# Designing a minibinder against Filomicrobium YtfP

The target is YtfP, a putative gamma-glutamylcyclotransferase family protein from Filomicrobium, or possibly one domain of it: MSEDDRYHLFVYGTLMRAASGALGARERQRLACGATTLGAAWVTGQLYDLGGYPGAVLADENRGVVVHGEVMRLADPDAVFRWLDPYEDVTPGGSPSDLYRRILTCATLANGTRRGCWIYTLRRAPDGLKVLSNGRWQ

The starting design is a helical minibinder of 81 residues: MSELEEAFERFSEDERELALEIIGERFGVDASRPEELARAFAEHFDELLERYRESGGDPAFERVLFRLSALWWLYRFEESQ

In silico complex, binder last:
Amino acid sequence: MSEDDRYHLFVYGTLMRAASGALGARERQRLACGATTLGAAWVTGQLYDLGGYPGAVLADENRGVVVHGEVMRLADPDAVFRWLDPYEDVTPGGSPSDLYRRILTCATLANGTRRGCWIYTLRRAPDGLKVLSNGRWQ
Amino acid sequence: MSELEEAFERFSEDERELALEIIGERFGVDASRPEELARAFAEHFDELLERYRESGGDPAFERVLFRLSALWWLYRFEESQ
């Protein structure tokens, strides 16, 4: 893991710059003001619809399923996560009772470049629930 | 206590009051029961989102929608087990 990885965040839902929905609009704008985009990207995983917000669960890269999103480079990651973690209801240091967790992963950019980055994922993977089969939030 | 009940315990008093208004009173369900909140949220989501838009994106309203999304996820997760 490079030290530069911690400056990057993969977003795949309401926080994407291209998202147009009302949910998360203030946070999307706030994030965009503190970041620059590296463009469209994907991670290997499954995407679920929580009824207003998405949640991804990562999978091994040999599984052939992807979640589409975008990688952003954060000017000040500590400052961003200070407000974004509470917004995502992630407790300091994480907790088993949190819905989401923030972890490092590897995203693939549109040009094929691999980028280590943060992602908010669901803490647990359900069996038997349907995924959003196209891997895209709206 | 179940995980669904634990998620409901994370609601603040103001969030519970708003959930009562936007779901319980609006759709005639028992807002003290997280399974009823979860099902009503899923059934009426498009209307709830429209009311959120009409509120001008009220942060308190959004927080309740986030809480309800978590309840709905846990409700489905427990059913899938």
């Amino acid at each position: 893991m490079s030290e530069d990885d911690r400056y990057h965040l993969f977003v795949y839902g309401t926080l994407m710059r291209a998202a147009s929905g009302a949910l998360g609009a203030r946070e999307r704008q706030r994030l965009a003001c503190g970041a620059t985009t590296l463009g469209a990207a994907w991670v290997t995983g499954q995407l679920y619809d929580l009824g207003g917000y998405p949640g991804a669960v990562l999978a091994d890269e040999n599984r052939g399923v992807v979640v589409h999103g975008e990688v952003m480079r954060l000017a000040d990651p500590d400052a961003v996560f200070r407000w974004l973690d509470p917004y995502e209801d992630v407790t300091p240091g994480g907790s088993p009772s949190d819905l989401y967790r923030r972890i490092l992963t590897c995203a693939t950019l549109a040009n094929g470049t691999r980028r280590g980055c943060w992602i908010y994922t669901l803490r647990r993977a359900p069996d038997g629930l349907k995924v959003l089969s196209n891997g895209r939030w709206q | 206590m179940s995980e669904l009940e634990e998620a409901f315990e994370r609601f603040s008093e103001d969030e519970r009051e708003l959930a009562l208004e936007i779901i319980g009173e609006r759709f005639g369900v028992d807002a003290s029961r997280p399974e009823e909140l979860a099902r009503a949220f899923a059934e009426h989501f498009d209307e709830l989102l429209e009311r959120y838009r009409e509120s001008g994106g009220d942060p308190a309203f959004e927080r309740v929608l986030f809480r309800l999304s978590a309840l709905w996820w846990l409700y489905r997760f427990e059913e899938s087990q």

The site is mostly loops. The binder's helix 4 runs from target L23 and R26, past Y53 and Y87, to a nonpolar patch formed by L50, L99, L122, P126 and L129. Helix 3 lies against target A22, L23, G51 and G52, while helix 1 reaches the acidic D89 and D98 and the basic R124. All structures and binding effects here come from computation, not measurement.

## The polar contacts of helices 1 and 4

The first step pairs R10M with D58Q, and in a word, the prediction is worse, by a wide margin. Binder R10 forms salt bridges with target D89 and D98 and hydrogen bonds to S97 and the D89 backbone, whereas binder D58 only grazes target R26. The variant cannot be placed reliably. Losing the positive charge is a plausible cause, though the two replacements are not separated.

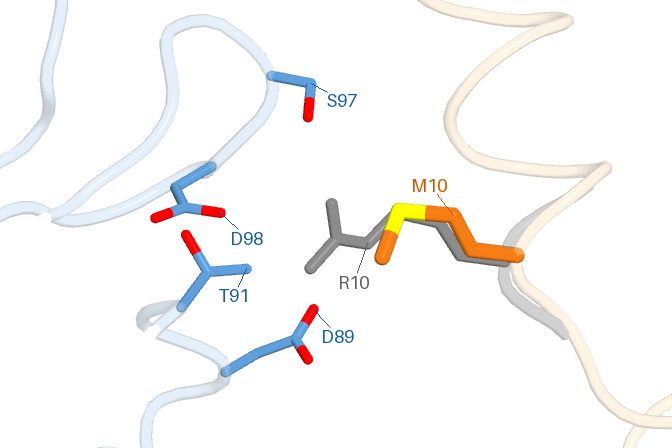
R10M laid onto the earlier pose near target D89, S97 and D98, with the old side chain gray, the new one orange and target residues blue. Throughout, dashed lines are the polar contacts of just the one model drawn; the description keeps to bonds found in a majority of the models.

In the P59E and R67Q variant, predicted recognition of the target is far poorer than in the starting design. Binder P59 rests against target R26, and binder R67 pairs with target D89. Glutamine cannot make that salt bridge, and glutamate lacks proline's rigid ring. With no dependable model of the complex, either could be responsible.

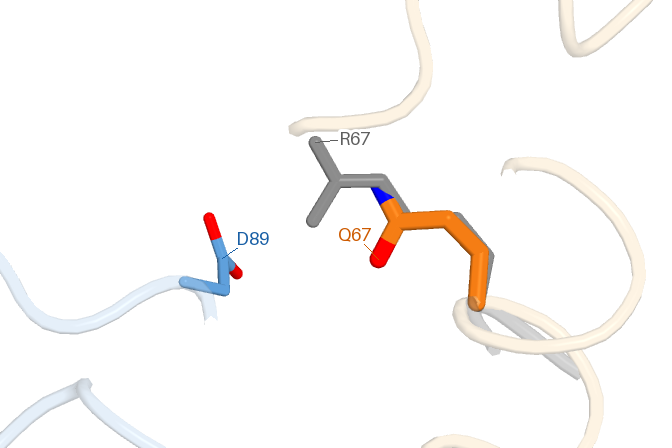
R67Q laid onto the earlier pose beside target D89.

D58Y and E62R, applied together, yield a much looser predicted binder, again without a settled position. Binder E62 lies against target L23 and hydrogen bonds to Y53, Y87 and the G24 backbone. Arginine might seem to suit the nearby target E27, but it cannot accept those hydrogen bonds. The added bulk at binder position 58 may also contribute.

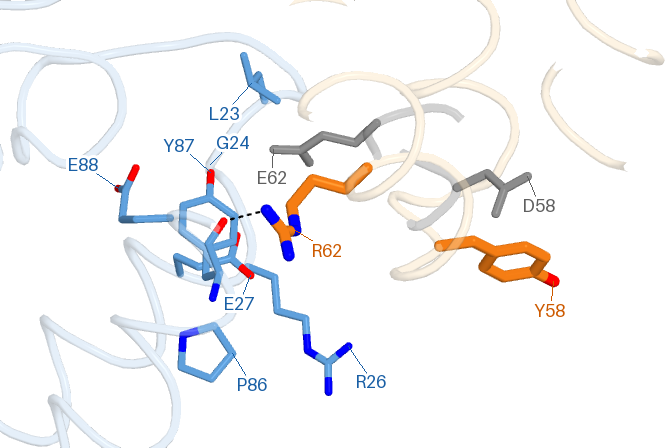
E62R and D58Y near target L23, G24, R26, E27 and Y87.

Engineered into the starting design, R53I and R63E sharply loosen predicted binding. Binder R53 hardly meets target A22, while binder R63 donates a hydrogen bond to the target Y87 backbone. No reliable arrangement emerges. Glutamate cannot serve as that donor and would bring negative charge toward an acidic stretch, which may explain part of the loss.

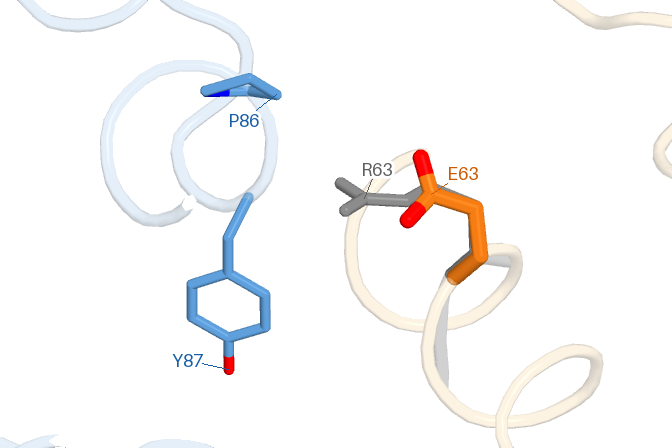
R63E laid onto the earlier pose beside target P86 and Y87.

## Helix 4 and its flanking contacts

For R53E with F77Y, predicted affinity improves over the starting design. Binder E53 now packs against target A22, and binder Y77 keeps the phenylalanine's contacts with target R124 and P126. Closer contact at A22 may help, but neither replacement is tested alone. Both are carried forward in the best design so far.

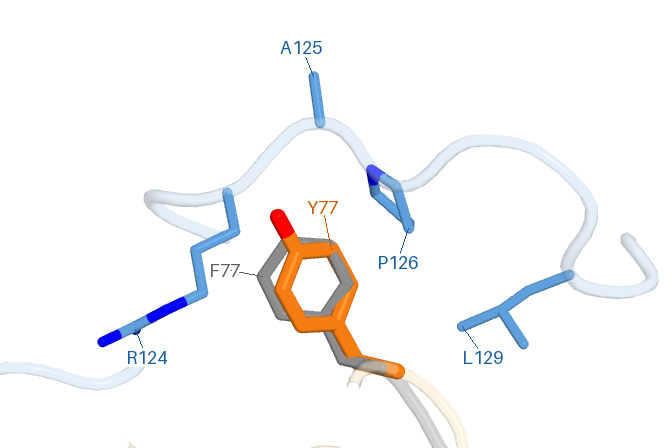
F77Y beside target R124, A125, P126 and L129.

With W73L, the binder is expected to bind far less tightly. The tryptophan spans target Y48, L50, L99, L122, P126 and L129, while leucine reaches only L99, P126 and L129. Binder R76 also shifts its hydrogen bond from the backbone of target D49 to that of G128. In this setting, the smaller side chain seems to leave the patch underfilled.

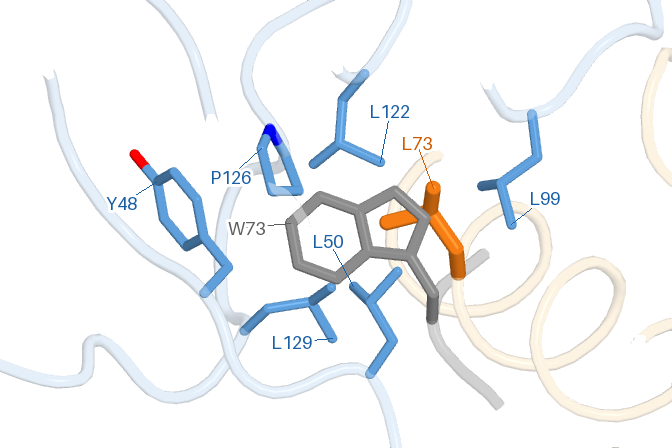
W73L among target Y48, L50, L99, L122, P126 and L129.

F66K, in a word, is neutral in the prediction. The binder's ring contacts target Y53, E88, D89, L99 and Y100. Lysine instead lies along Y53 and Y87 and forms a salt bridge with E88, apparently trading packing for charge pairing. F66 stays.

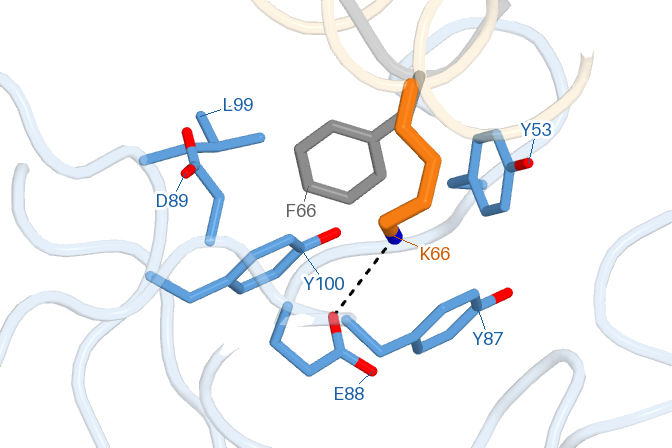
F66K among target Y53, Y87, E88, D89, L99 and Y100.

In the R10Y variant, modelled recognition is far poorer than in the best design so far. Tyrosine merely leans on target S97, giving up the arginine's hydrogen bonds and its salt bridges to D89 and D98. This single replacement suggests that the acidic pair needs a positive partner.

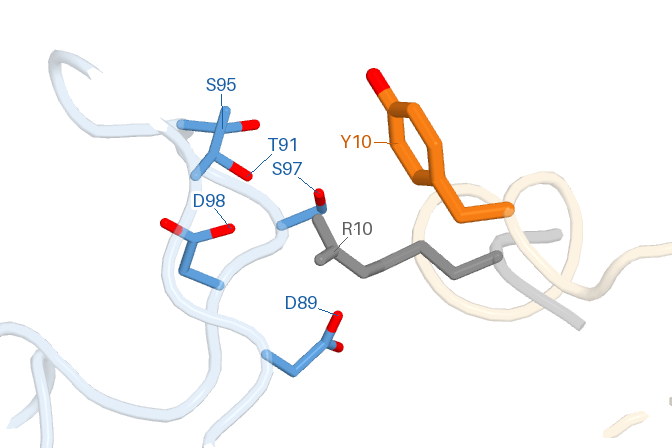
R10Y near target D89, S97 and D98.

Y52F and Y77F together yield a binder predicted to be about equivalent to the best design so far. Binder F52 still covers target A22 and L23, and binder F77 keeps R124 and P126 while adding A125. The rings appear to matter more than the hydroxyls at this stage. Both tyrosines are kept.

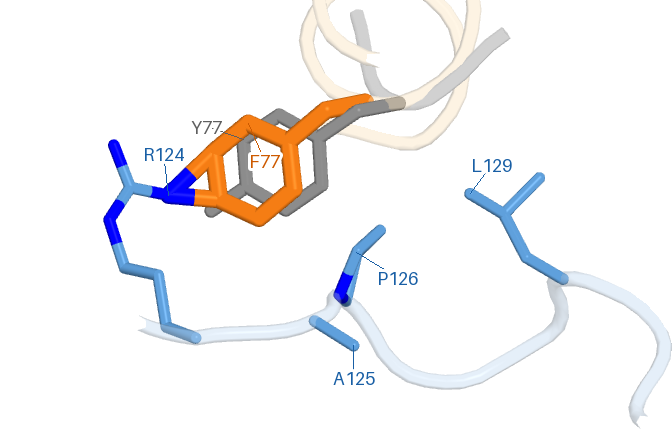
Y77F beside target R124, A125, P126 and L129.

Built into the best design so far, R10K and W73L greatly loosen predicted binding. Lysine preserves the salt bridges to target D89 and D98 but not the hydrogen bonds. Leucine again misses target Y48, L50 and L122, and binder R76 lets go of the target D49 backbone. W73L alone also does badly, so this says little about lysine.

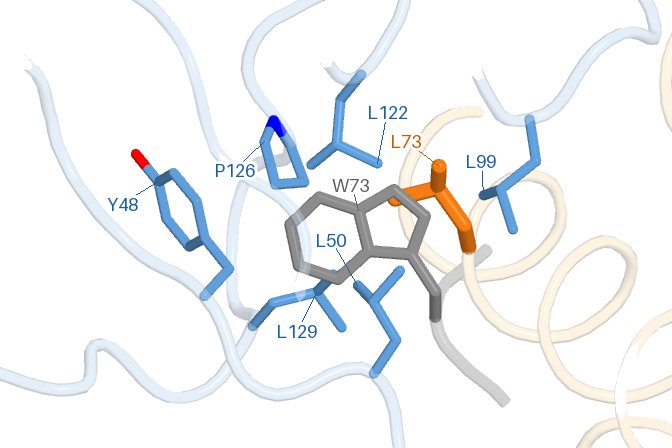
W73L against target L50, L99, L122, P126 and L129.

## The edges of the interface

For L49D with L65F, predicted affinity falls far below that of the best design so far. Binder L49 packs against target L23, and binder L65 only brushes target L23 and Y53. The variant has no trustworthy placement. A charge against leucine could be costly, as could a larger ring in limited space.

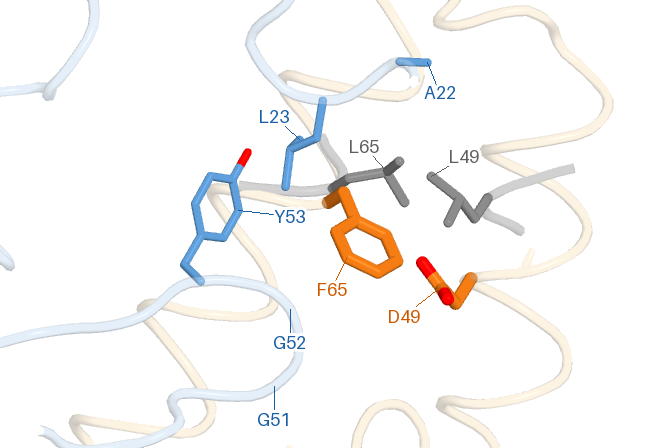
L49D and L65F near target A22, L23, G51, G52 and Y53.

With E3D, the binder is expected to bind more tightly. The shorter acid keeps the salt bridge to target R124 but no longer packs against it, so the contacts do not explain the gain. D3 joins the best design so far.

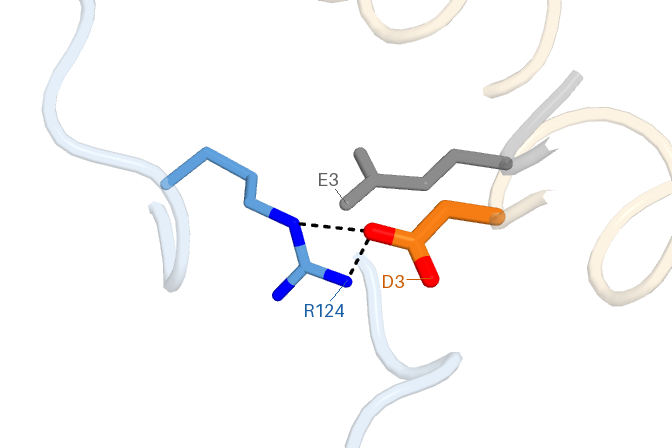
E3D beside target R124.

The predicted verdict on E53F is worse, and greatly so. Binder E53 touches target A22, whereas phenylalanine finds no lasting partner. Contacts with target D49, L99 and L129 also drop away elsewhere, which suggests that the effect spreads along the interface.

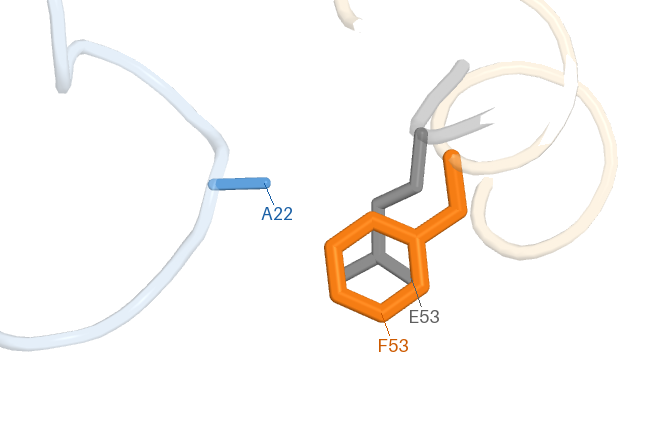
E53F near target A22.

## The nonpolar patch and the G24 loop

When R10K and W73L are tried again, now alongside D3, predicted recognition is far poorer than in the best design so far. This time lysine holds target S97 as well as D89 and D98, and leucine reaches L122. Target Y48 and L50 remain beyond the leucine, however, and binder R76 loses its contacts with target D49 and L129.

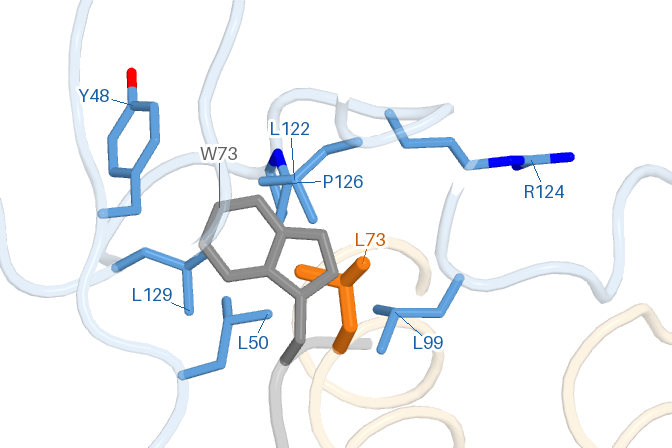
W73L among target Y48, L50, L99, L122, P126 and L129.

E62D, applied to this binder, yields much looser predicted binding. Aspartate keeps the charge and the hydrogen bonds to target G24 and Y53, but loses the bond to Y87 and the packing against L23. Reach therefore seems to matter as well as charge.

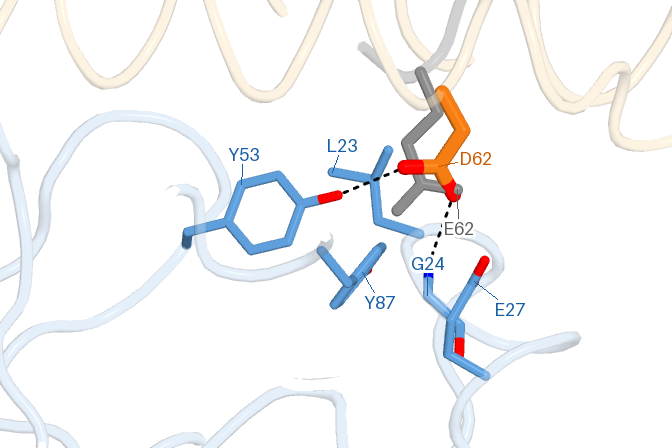
E62D near target L23, G24, E27, Y53 and Y87.

Introduced into the best design so far, E62Y sharply loosens predicted binding and leaves the binder's position uncertain. Tyrosine removes the like charge near target E27, but probably cannot fit where glutamate links target G24, Y53 and Y87. That is consistent with the aspartate and arginine variants.

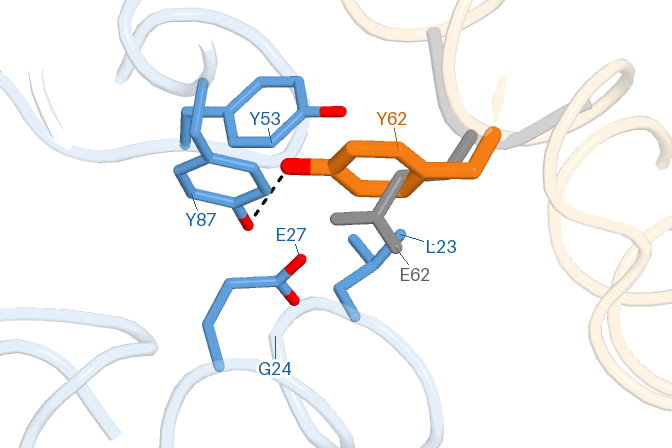
E62Y near target L23, G24, E27, Y53 and Y87.

## Helix 4 and its neighbors in combination

For R10K, F45V, W73L and R76L together, predicted affinity improves over the best design so far. Binder K10 bridges target D89 and D98 and hydrogen bonds to both the side chain and backbone of S97. Binder V45 keeps target G51 but gives up L23 and G52. Binder L73 covers target L99, L122 and P126, while binder L76 rests on L129 without the arginine's bond to D49. Elsewhere, binder Y52 and S69 gain hydrogen bonds to the backbones of target A22 and L50, and binder D3 loses its salt bridge.

Since R10K and W73L fare badly as a pair, F45V, R76L or both evidently change their setting. Smaller side chains may let the helices sit differently, but no single replacement can take the credit. All four are carried forward.

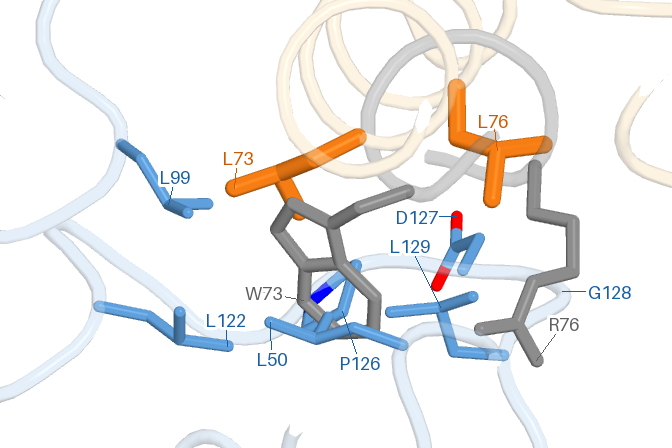
W73L and R76L near target L50, L99, L122, P126 and L129.

With F66Y and Y77W, the binder is expected to bind far less tightly. Binder Y66 keeps the ring's packing and adds a hydrogen bond to the target E88 backbone. Binder W77 stays on target R124 and P126 but loses R123 and the tyrosine's bond to the R124 backbone. Binder W72 also leaves target L50 and L129. These losses may outweigh the new bonds, though neither replacement is isolated.

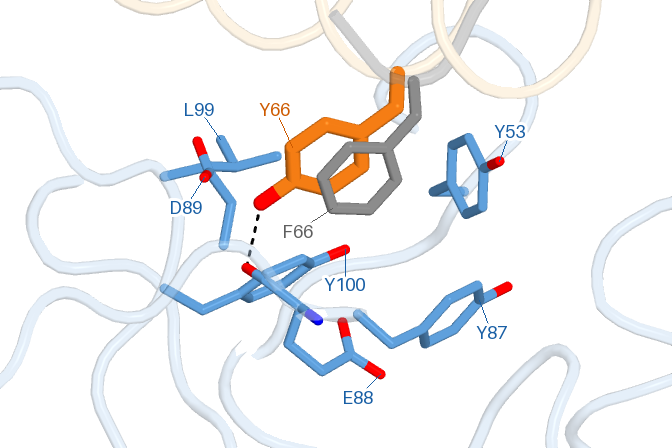
F66Y among target Y53, Y87, E88, D89, L99 and Y100.

F66R with L73W is, in a word, worse in the prediction. Binder R66 gains a salt bridge to target E88 and a bond to the Y87 backbone, but gives up D89, L99 and Y100. The restored tryptophan spreads widely, regaining target Y48 and L50. Meanwhile, binder K10 and Y52 lose their bonds to the target backbone. Broader contact at position 73 does not guarantee a better design, although the arginine may be the cause.

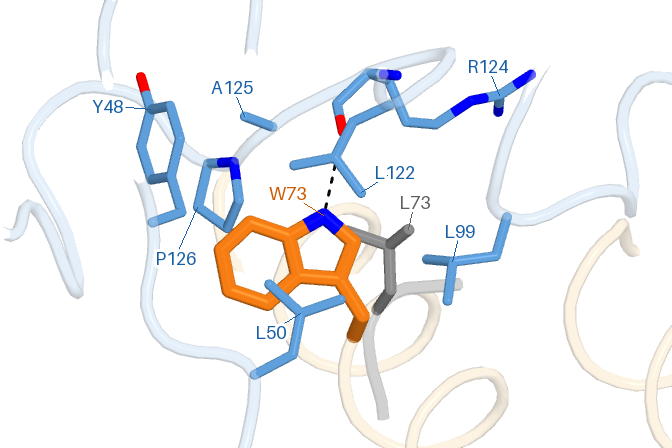
L73W among target Y48, L50, L99, L122, R124 and P126.

## The resulting interface

The best design overall carries E3D, R10K, F45V, R53E, W73L, R76L and F77Y. It is predicted to bind far better than the start, with a confidently modelled interface: MSDLEEAFEKFSEDERELALEIIGERFGVDASRPEELARAFAEHVDELLERYEESGGDPAFERVLFRLSALWLLYLYEESQ

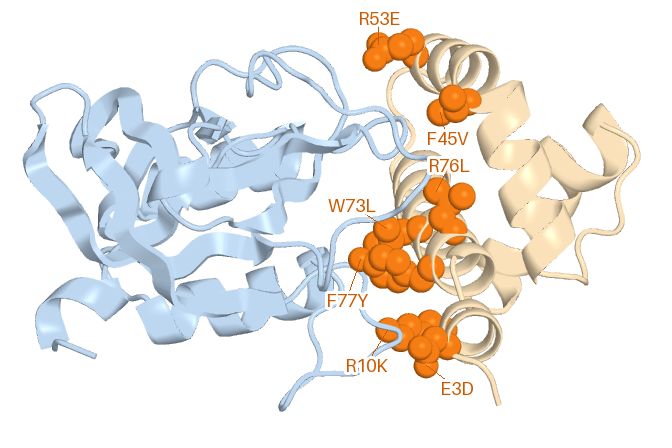
The final complex, with the target pale blue, the binder pale orange and the side chains that differ from the start as orange spheres.

## What this target wants

The predictions favor a positive side chain at binder position 10, arginine or lysine in a suitable setting, facing target D89 and D98. They favor glutamate at 62, beside target L23, G24 and R26, over either aspartate or tyrosine. Binder R63 and R67 hold the target Y87 backbone and D89 in the favored designs, although neither is tested alone. Phenylalanine at 66 covers target Y53, L99 and Y100, and lysine is tolerated there in an earlier design.

The patch around target L99, L122, P126 and L129 favors nonpolar side chains chosen as a group. Position 73 prefers tryptophan while binder F45 and R76 are present, and leucine succeeds only alongside V45 and L76. Tyrosine or phenylalanine at 77 suits target R124 and P126. At the edges, the predictions favor aspartate at 3, glutamate over phenylalanine at 53, and an aromatic ring at 52 against target A22 and L23.

The changes to avoid are removing the charge at binder position 10, shortening or enlarging E62, and shrinking W73 while its surroundings stay the same.